A helical minibinder for dTDP-4-dehydrorhamnose 3,5-epimerase

The chemical problem at this site was how to hold a surface of mixed character. A helical patch rich in alanine offered little side chain to grip, while the neighboring loops and strand ends set isoleucine and valine among charged groups and exposed backbone. Any polar group covered there would give up water and need a partner in return.

The target was a dTDP-4-dehydrorhamnose 3,5-epimerase from the Bacteroidota/Chlorobiota group, possibly a single domain of it: MSIEREDVLLDGVVVLRVQRFTDERGFFSEMIRTDILESYGIPTAFVQHNHSRSVQNVVRALHGQLNPPMGKLIYVVRGSIKLVEVDIRQGSPTFGEHISIDVSDNNGRLVWVPAGFANGFRATSDVVDVVYACTALWNPQTEFCVNSCDADLGIDWGTADIIRSARDAAAPTLAELTSASVLLR

The starting binder had 68 residues and faced the site with two helices: SEPKRIYKERKQEHDNYAAEYVKAKHALNGNDPEQLKEADEKLAKAEEAERLLLKAAEAYLEEERRKQ

Predicted complex (target, then binder):
């Protein structure tokens, strides 16, 4: 009840809604309950926790790690994002398809992203604080990046006025990564 | 406004340096030391432009807040 499954997207991405208990002082939320997450099939051995702060229209995308496989439990503690997930699981009937999810401090969403997805977001509020818990440690040798503006993916970021790092802007397309066999081994 | 003008100028400069890095990155042919050095230099310029852009974005956001 305090954390309810709202949707399952692309046969793997789980959108959860966290109940907020509000009174005159503000609110309280049980953001992560391992018993509830495990009842939805979500692993809970999180070994790395990340916090990012971004200004409006910053896009941090699209990143993933398959070796070791990294799942992410993503939420917003202040502000809002457009979260994007791209299915990069080889053999998936939805390979190369994407979804977007509005996640904010107001809508109480908590998103589980298993390994096999390229993940990113655009900051949609003036400032956003995104937190995510990872099931594996970051490995700079195996982390991959897919170009957030890959024409074949066709991601609508909601504005042309986005701010990307040069490294993200230089990322290969999904087709280029697939041809190089980076994602499939 | 002055913060808005600076933001737009920094945005253009950042986009230009990022595009130069993208071009240099895509032109890499194996481990050619000269190509690697050029790409690193373009990346450094793009990262400095990004730093300036983000500072300008903060100043512009602050101005917009004061208009509230």
């Amino acid at each position: 009840m305090s954390i309810e499954r709202e949707d399952v997207l692309l046969d793997g991405v789980v959108v959860l809604r966290v109940q907020r208990f509000t009174d005159e002082r503000g609110f309280f939320s049980e953001m992560i309950r391992t018993d509830i997450l495990e009842s939805y099939g979500i692993p809970t051995a999180f070994v790395q926790h990340n916090h990012s702060r971004s200004v409006q229209n910053v896009v941090r995308a699209l990143h993933g790690q398959l070796n070791p496989p990294m799942g992410k439990l993503i939420y917003v503690v202040r502000g809002s994002i457009k979260l994007v997930e791209v299915d990069i699981r080889q053999g998936s009937p939805t390979f190369g398809e994407h979804i977007s999810i509005d996640v904010s401090d107001n809508n109480g969403r908590l998103v589980w992203v298993p390994a096999g997805f390229a993940n990113g977001f655009r900051a949609t509020s003036d400032v956003v604080d995104v937190v995510y818990a990872c099931t594996a440690l970051w490995n700079p040798q195996t982390e991959f990046c897919v170009n957030s503006c890959d024409a074949d993916l066709g991601i609508d970021w909601g504005t042309a006025d986005i701010i990307r790092s040069a490294r993200d802007a230089a990322a290969p397309t999904l087709a280029e990564l697939t041809s190089a066999s980076v994602l499939l081994r | 406004s002055e913060p808005k003008r600076i933001y737009k100028e920094r945005k253009q400069e950042h986009d230009n340096y990022a595009a130069e890095y993208v071009k240099a990155k895509h032109a890499l042919n194996g481990n050619d030391p000269e190509q690697l050095k050029e790409a690193d230099e373009k990346l450094a310029k793009a990262e400095e432009a990004e730093r300036l852009l983000l500072k300008a974005a903060e100043a512009y956001l602050e101005e917009e807040r004061r208009k509230q």

All structures were modeled, so every effect on binding described here is a prediction and none was measured. A script chose the substitutions and applied them to the incumbent, the best design so far.

Variant 1. Serine in place of Leu61, on the binder's second helix, was favored by the calculation. Leucine had rested against the target's Asp126, whereas serine formed a hydrogen bond with the target's Gln56. A large, wholly nonpolar side chain may have been a poor neighbor for a carboxylate, although this comparison could not separate the departure of leucine from the arrival of the bond. This variant became the incumbent.

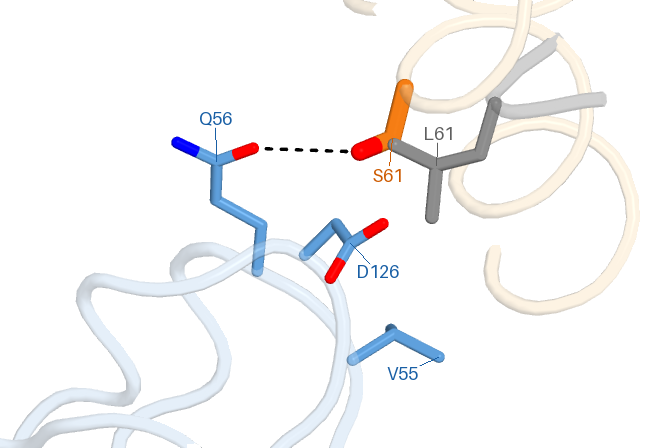
Serine in place of Leu61 near target Val55, Gln56 and Asp126, with the old side chain gray, the new one orange and target residues blue. These views use one predicted model apiece and draw its polar contacts as dashes; only those that persist from model to model count as bonds in the text.

Variant 2. With phenylalanine in place of Leu43 and glutamate in place of Ala46, both on the second helix, the design was far less likely to bind, by the model. Leucine had lain against the target's Arg167, and alanine had just grazed its Ala166. No reliable bound arrangement emerged for the variant. Crowding by the ring or partial burial of the new charge could have been responsible, and both substitutions were dropped.

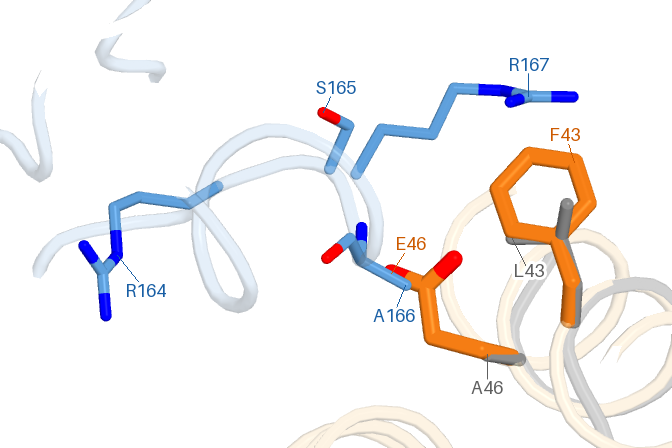
Phenylalanine in place of Leu43 and glutamate in place of Ala46, superimposed on the incumbent's pose beside target Arg164 through Arg167.

Variant 3. Arginine in place of Lys11 on the first helix, with methionine in place of Arg65 on the second, was inferior by the score. Arg11 kept lysine's hydrogen bond to the backbone of target Ile162 and added packing and a salt bridge with Asp161. However, binder Tyr7 lost its hold on that aspartate, and binder Leu54 came off target Ile163. Methionine, being uncharged, gave up the salt bridge to target Asp126 and hardly reached it. The losses apparently outweighed the gain, and the incumbent stayed.

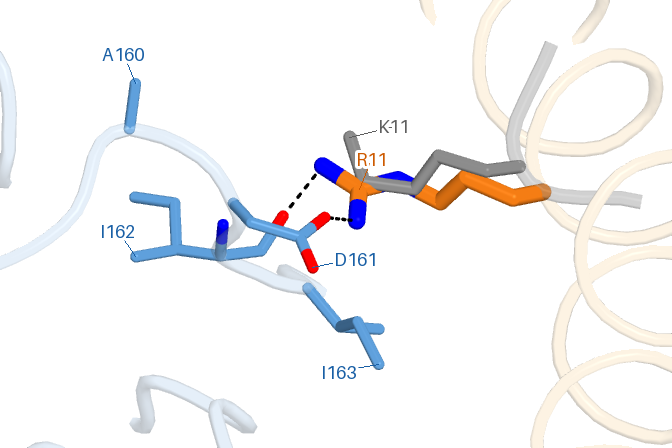
Arginine in place of Lys11, with target Ala160, Asp161, Ile162 and Ile163.

Variant 4. The calculation strongly disfavored methionine in place of Val22, on the first helix, combined with alanine in place of Ser61. Valine had fitted against the target's Ala169 and Ala170, and serine had bonded to its Gln56. The model could not place this variant with confidence. A longer side chain might have overfilled the space by the alanines, but this pair alone could not settle the cause. Neither change was kept.

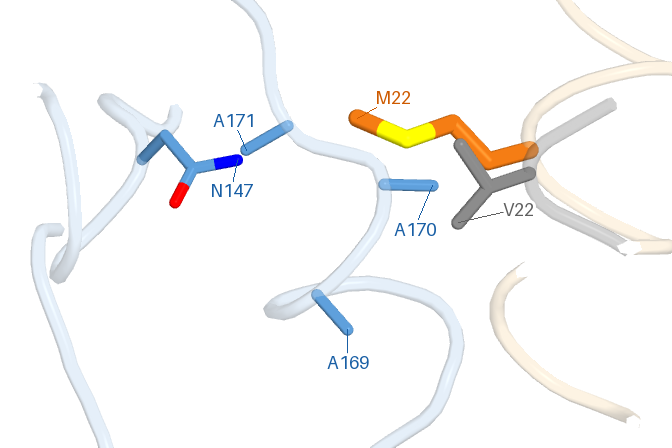
Methionine in place of Val22, with target Asn147, Ala169, Ala170 and Ala171.

Variant 5. A design with asparagine in place of Ala46 and lysine in place of Arg65 was expected to be a much weaker binder. Its position on the target was uncertain. Asparagine brought a larger, polar group to where alanine had brushed target Ala166. Lysine preserved the positive charge that had paired with target Asp126, but lacked arginine's reach and broad guanidinium group. Either could have mattered, and both were set aside.

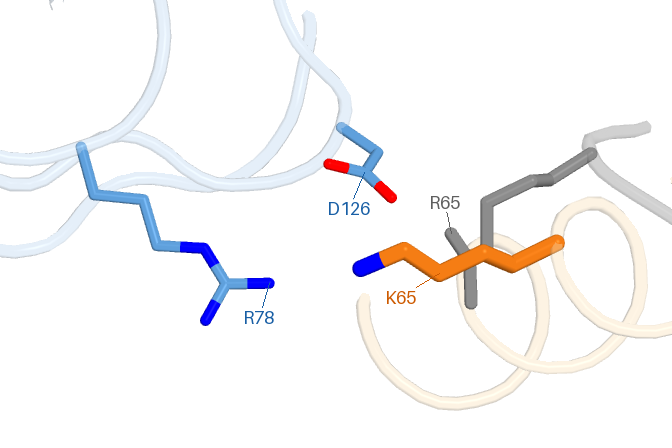
Lysine in place of Arg65, with target Arg78 and Asp126.

Variant 6. Aspartate in place of Glu50, on the second helix, was by itself far inferior by the score. Glutamate had packed against the target's Ser165, and after the loss of one methylene no dependable complex was predicted. The shorter chain presumably offered less hydrocarbon for packing and less freedom to turn its charge toward water. Glutamate stayed.

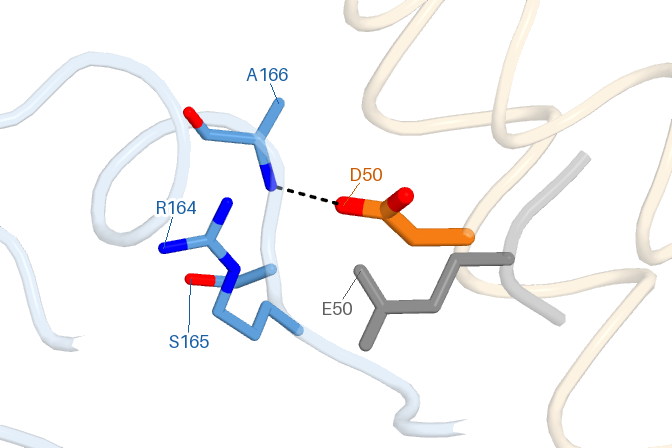
Aspartate in place of Glu50, with target Arg164, Ser165 and Ala166.

Variant 7. Alanine in place of Ser61, now alone, left the predicted binding about unchanged. The hydrogen bond to target Gln56 disappeared, and the methyl group settled against Asp126. That bond therefore seemed dispensable, suggesting that variant 1 had profited mainly from removing leucine. The result also pointed to Met22 as the likely trouble in variant 4. Serine was retained.

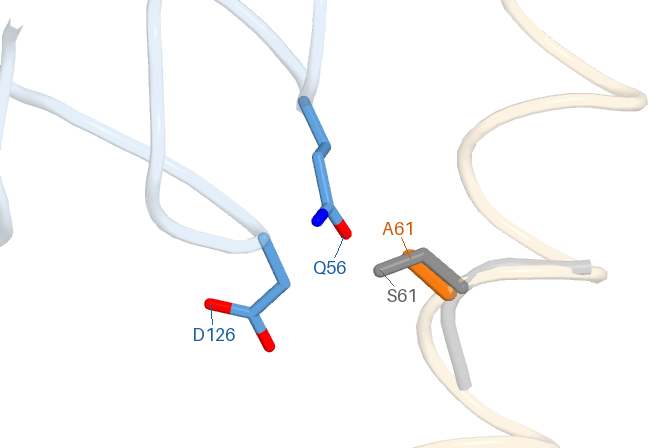
Alanine in place of Ser61, with target Gln56 and Asp126.

Variant 8. Glutamate in place of Leu53, on the second helix, made binding far less likely, by the model. Leucine had covered the target's Ile163, and the variant found no convincing way to dock. A carboxylate against an isoleucine would shed water with no compensating partner, which probably explained why this single substitution cost so much. It was discarded.

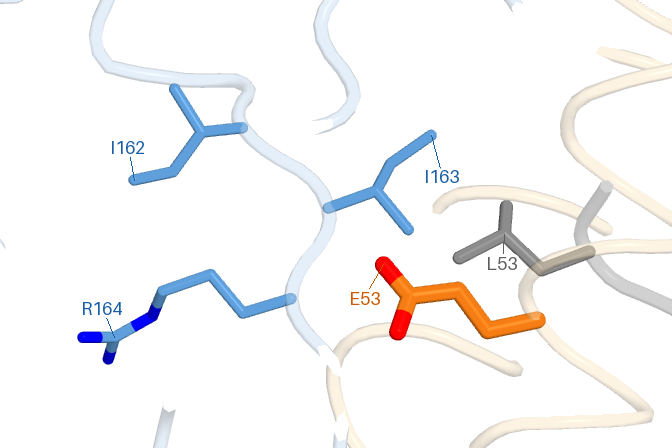
Glutamate in place of Leu53, with target Ile162, Ile163 and Arg164.

Variant 9. Asparagine in place of Tyr21, on the first helix, was heavily disfavored by the calculation. The aromatic ring had spanned the target's Ala166 and Ala170, and without it the bound arrangement became unreliable. Because alanines project so little, the binder probably had to supply a broad contact surface, which a short amide could not do. Tyrosine stayed.

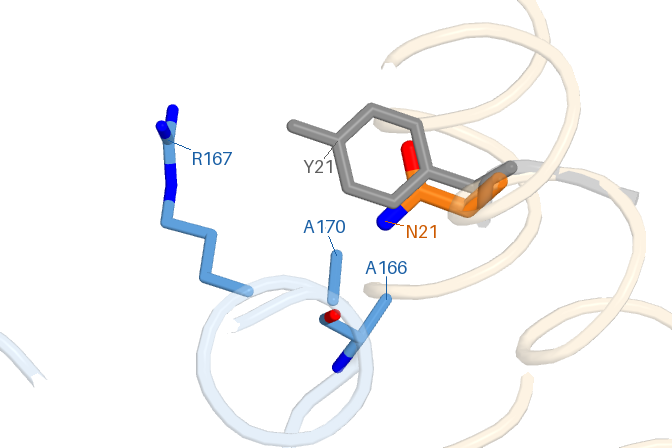
Asparagine in place of Tyr21, overlaid on the incumbent's pose with target Ala166, Arg167 and Ala170.

Variant 10. Phenylalanine in place of His26, on the first helix, together with tyrosine in place of Ser61, was about level with the incumbent by the score. Histidine had lightly touched target Ala170, while phenylalanine made no lasting contact. Tyr61 exchanged serine's hydrogen bond to target Gln56 for packing on that residue and a bond to Asn57, and binder Lys11 gained packing on target Ile163. Position 61 thus appeared to have room for a large side chain with a polar tip, but the pair was not adopted.

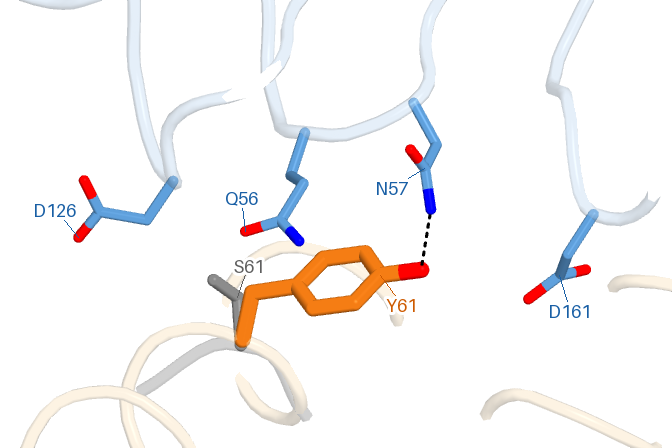
Tyrosine in place of Ser61, with target Gln56, Asn57, Asp126 and Asp161.

Variant 11. Tryptophan in place of Glu50 and phenylalanine in place of Glu58, both on the second helix, gave what was expected to be a weaker binder. Trp50 spread beyond target Ser165 onto Ile163 and Arg164, and Phe58 reached beyond target Val55 to Arg53 and Val127. Meanwhile, the binder's Lys11 and His14 lost their hydrogen bonds to the backbone of Ile162 and Arg164, and its Leu54 left Ile163. The added bulk may have pried the binder from the target loop. Neither ring was kept.

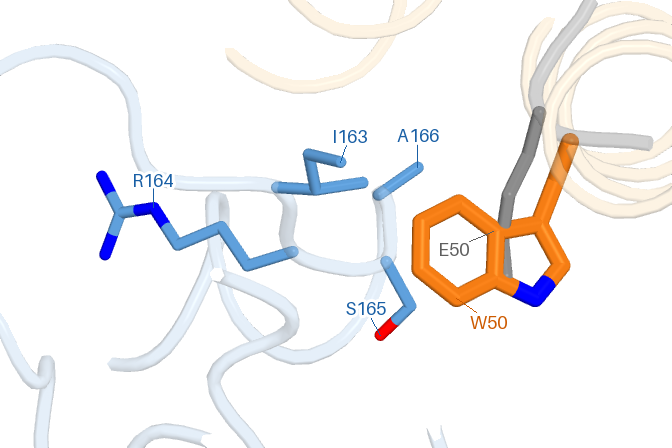
Tryptophan in place of Glu50, with target Ile163, Arg164, Ser165 and Ala166.

Variant 12. Tyrosine in place of Lys25, on the first helix, with leucine in place of Glu50, was superior by the score. Lysine had only skimmed target Ala170, whereas tyrosine packed against it. Leucine maintained glutamate's contact with target Ser165 without carrying a charge or tryptophan's bulk. Both changes plausibly suited these small target residues, though their shares could not be separated. The pair entered the incumbent.

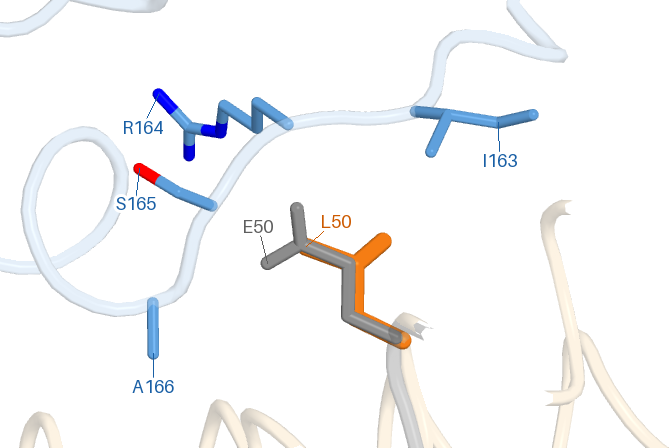
Leucine in place of Glu50, with target Ile163, Arg164, Ser165 and Ala166.

Variant 13. With valine in place of His14 and aspartate in place of Tyr21, both on the first helix, the model judged binding much less likely. No trustworthy complex was obtained. Valine's side chain could not reproduce histidine's hydrogen bond to the backbone of target Arg164, and aspartate put a charge where the ring had covered Ala166 and Ala170. Given variant 9, losing tyrosine may have been enough, leaving valine's effect unknown. Both were rejected.

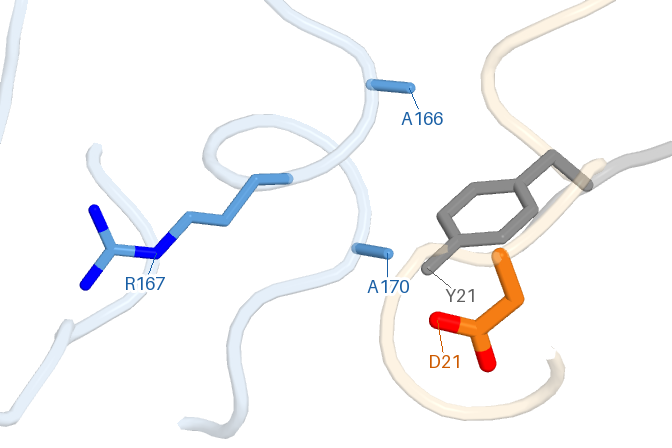
Aspartate in place of Tyr21, with target Ala166, Arg167 and Ala170.

Variant 14. The calculation favored isoleucine in place of Leu28, in a binder loop, together with arginine in place of Ala57, on the second helix. Residue 28 had no consistent target contact in either form. Alanine had scarcely reached target Ile163, but arginine lay along Val55, Gln56 and Ile163 and formed a salt bridge with Asp161. Binder Leu54 also gained contact with Val55. Arginine's hydrocarbon stem and charged tip seemed well matched to this mixed surface, although it was never tested alone. Both substitutions were carried forward.

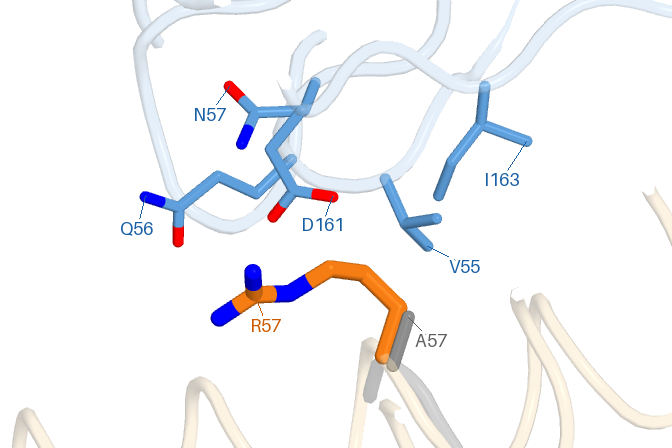
Arginine in place of Ala57, with target Val55, Gln56, Asn57, Asp161 and Ile163.

Variant 15. Tyrosine in place of His14, with glutamine in place of Glu58, was expected to bind about as well as the incumbent. Tyr14 preserved the hydrogen bond to the backbone of target Arg164 and added one to that of Ala166, while Gln58 packed on target Val55 as glutamate had. However, binder Ala18 and Leu50 lost their packing on target Ala166 and Ser165, respectively. Gains and losses seemingly canceled, and the incumbent stood.

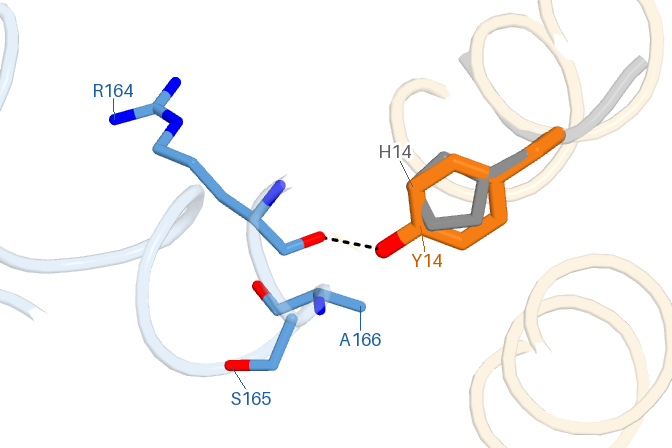
Tyrosine in place of His14, with target Arg164, Ser165 and Ala166.

The best design was therefore variant 14, which carried Tyr25, Ile28, Leu50, Arg57 and Ser61. It was far superior to the start by the score, and its interface was predicted with confidence.

Its sequence was: SEPKRIYKERKQEHDNYAAEYVKAYHAINGNDPEQLKEADEKLAKAEEALRLLLKAREAYSEEERRKQ

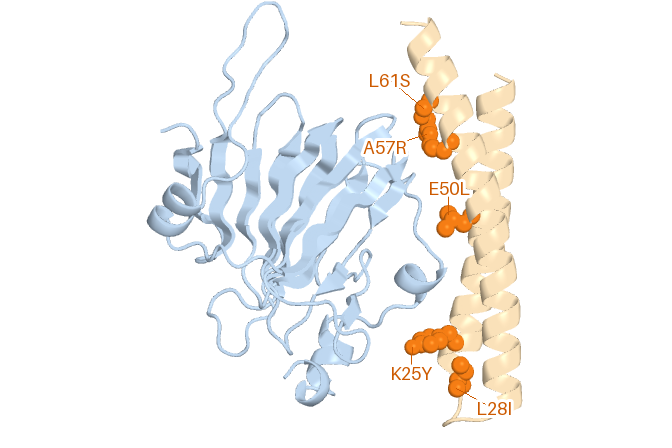
The final complex, with the target pale blue, the binder pale orange and side chains that differ from the start as orange spheres.

What the predictions favored against this target was close nonpolar cover, bordered by polar partners. On the binder's first helix, that meant an aromatic ring at 21, compact side chains at 18 and 22, and probably tyrosine at 25, over the target's Ala166, Ala169 and Ala170. On the second, it meant leucines at 53 and 54 against target Ile163, with others at 50 and 43 against Ser165 and Arg167.

Around this core, the preferred design used Lys11, His14 and His26 to hydrogen bond to the target backbone, Tyr7 and Arg57 to engage target Asp161, and Arg65 to pair with target Asp126. Position 61 accepted serine, alanine or, in a paired change, tyrosine.

The predictions argued against short polar residues at 21, aspartate at 50, glutamate at 53 and leucine at 61. Less directly, they discouraged methionine at 22, larger polar residues at 46, and any bulk that won new contacts at the expense of the backbone hydrogen bonds.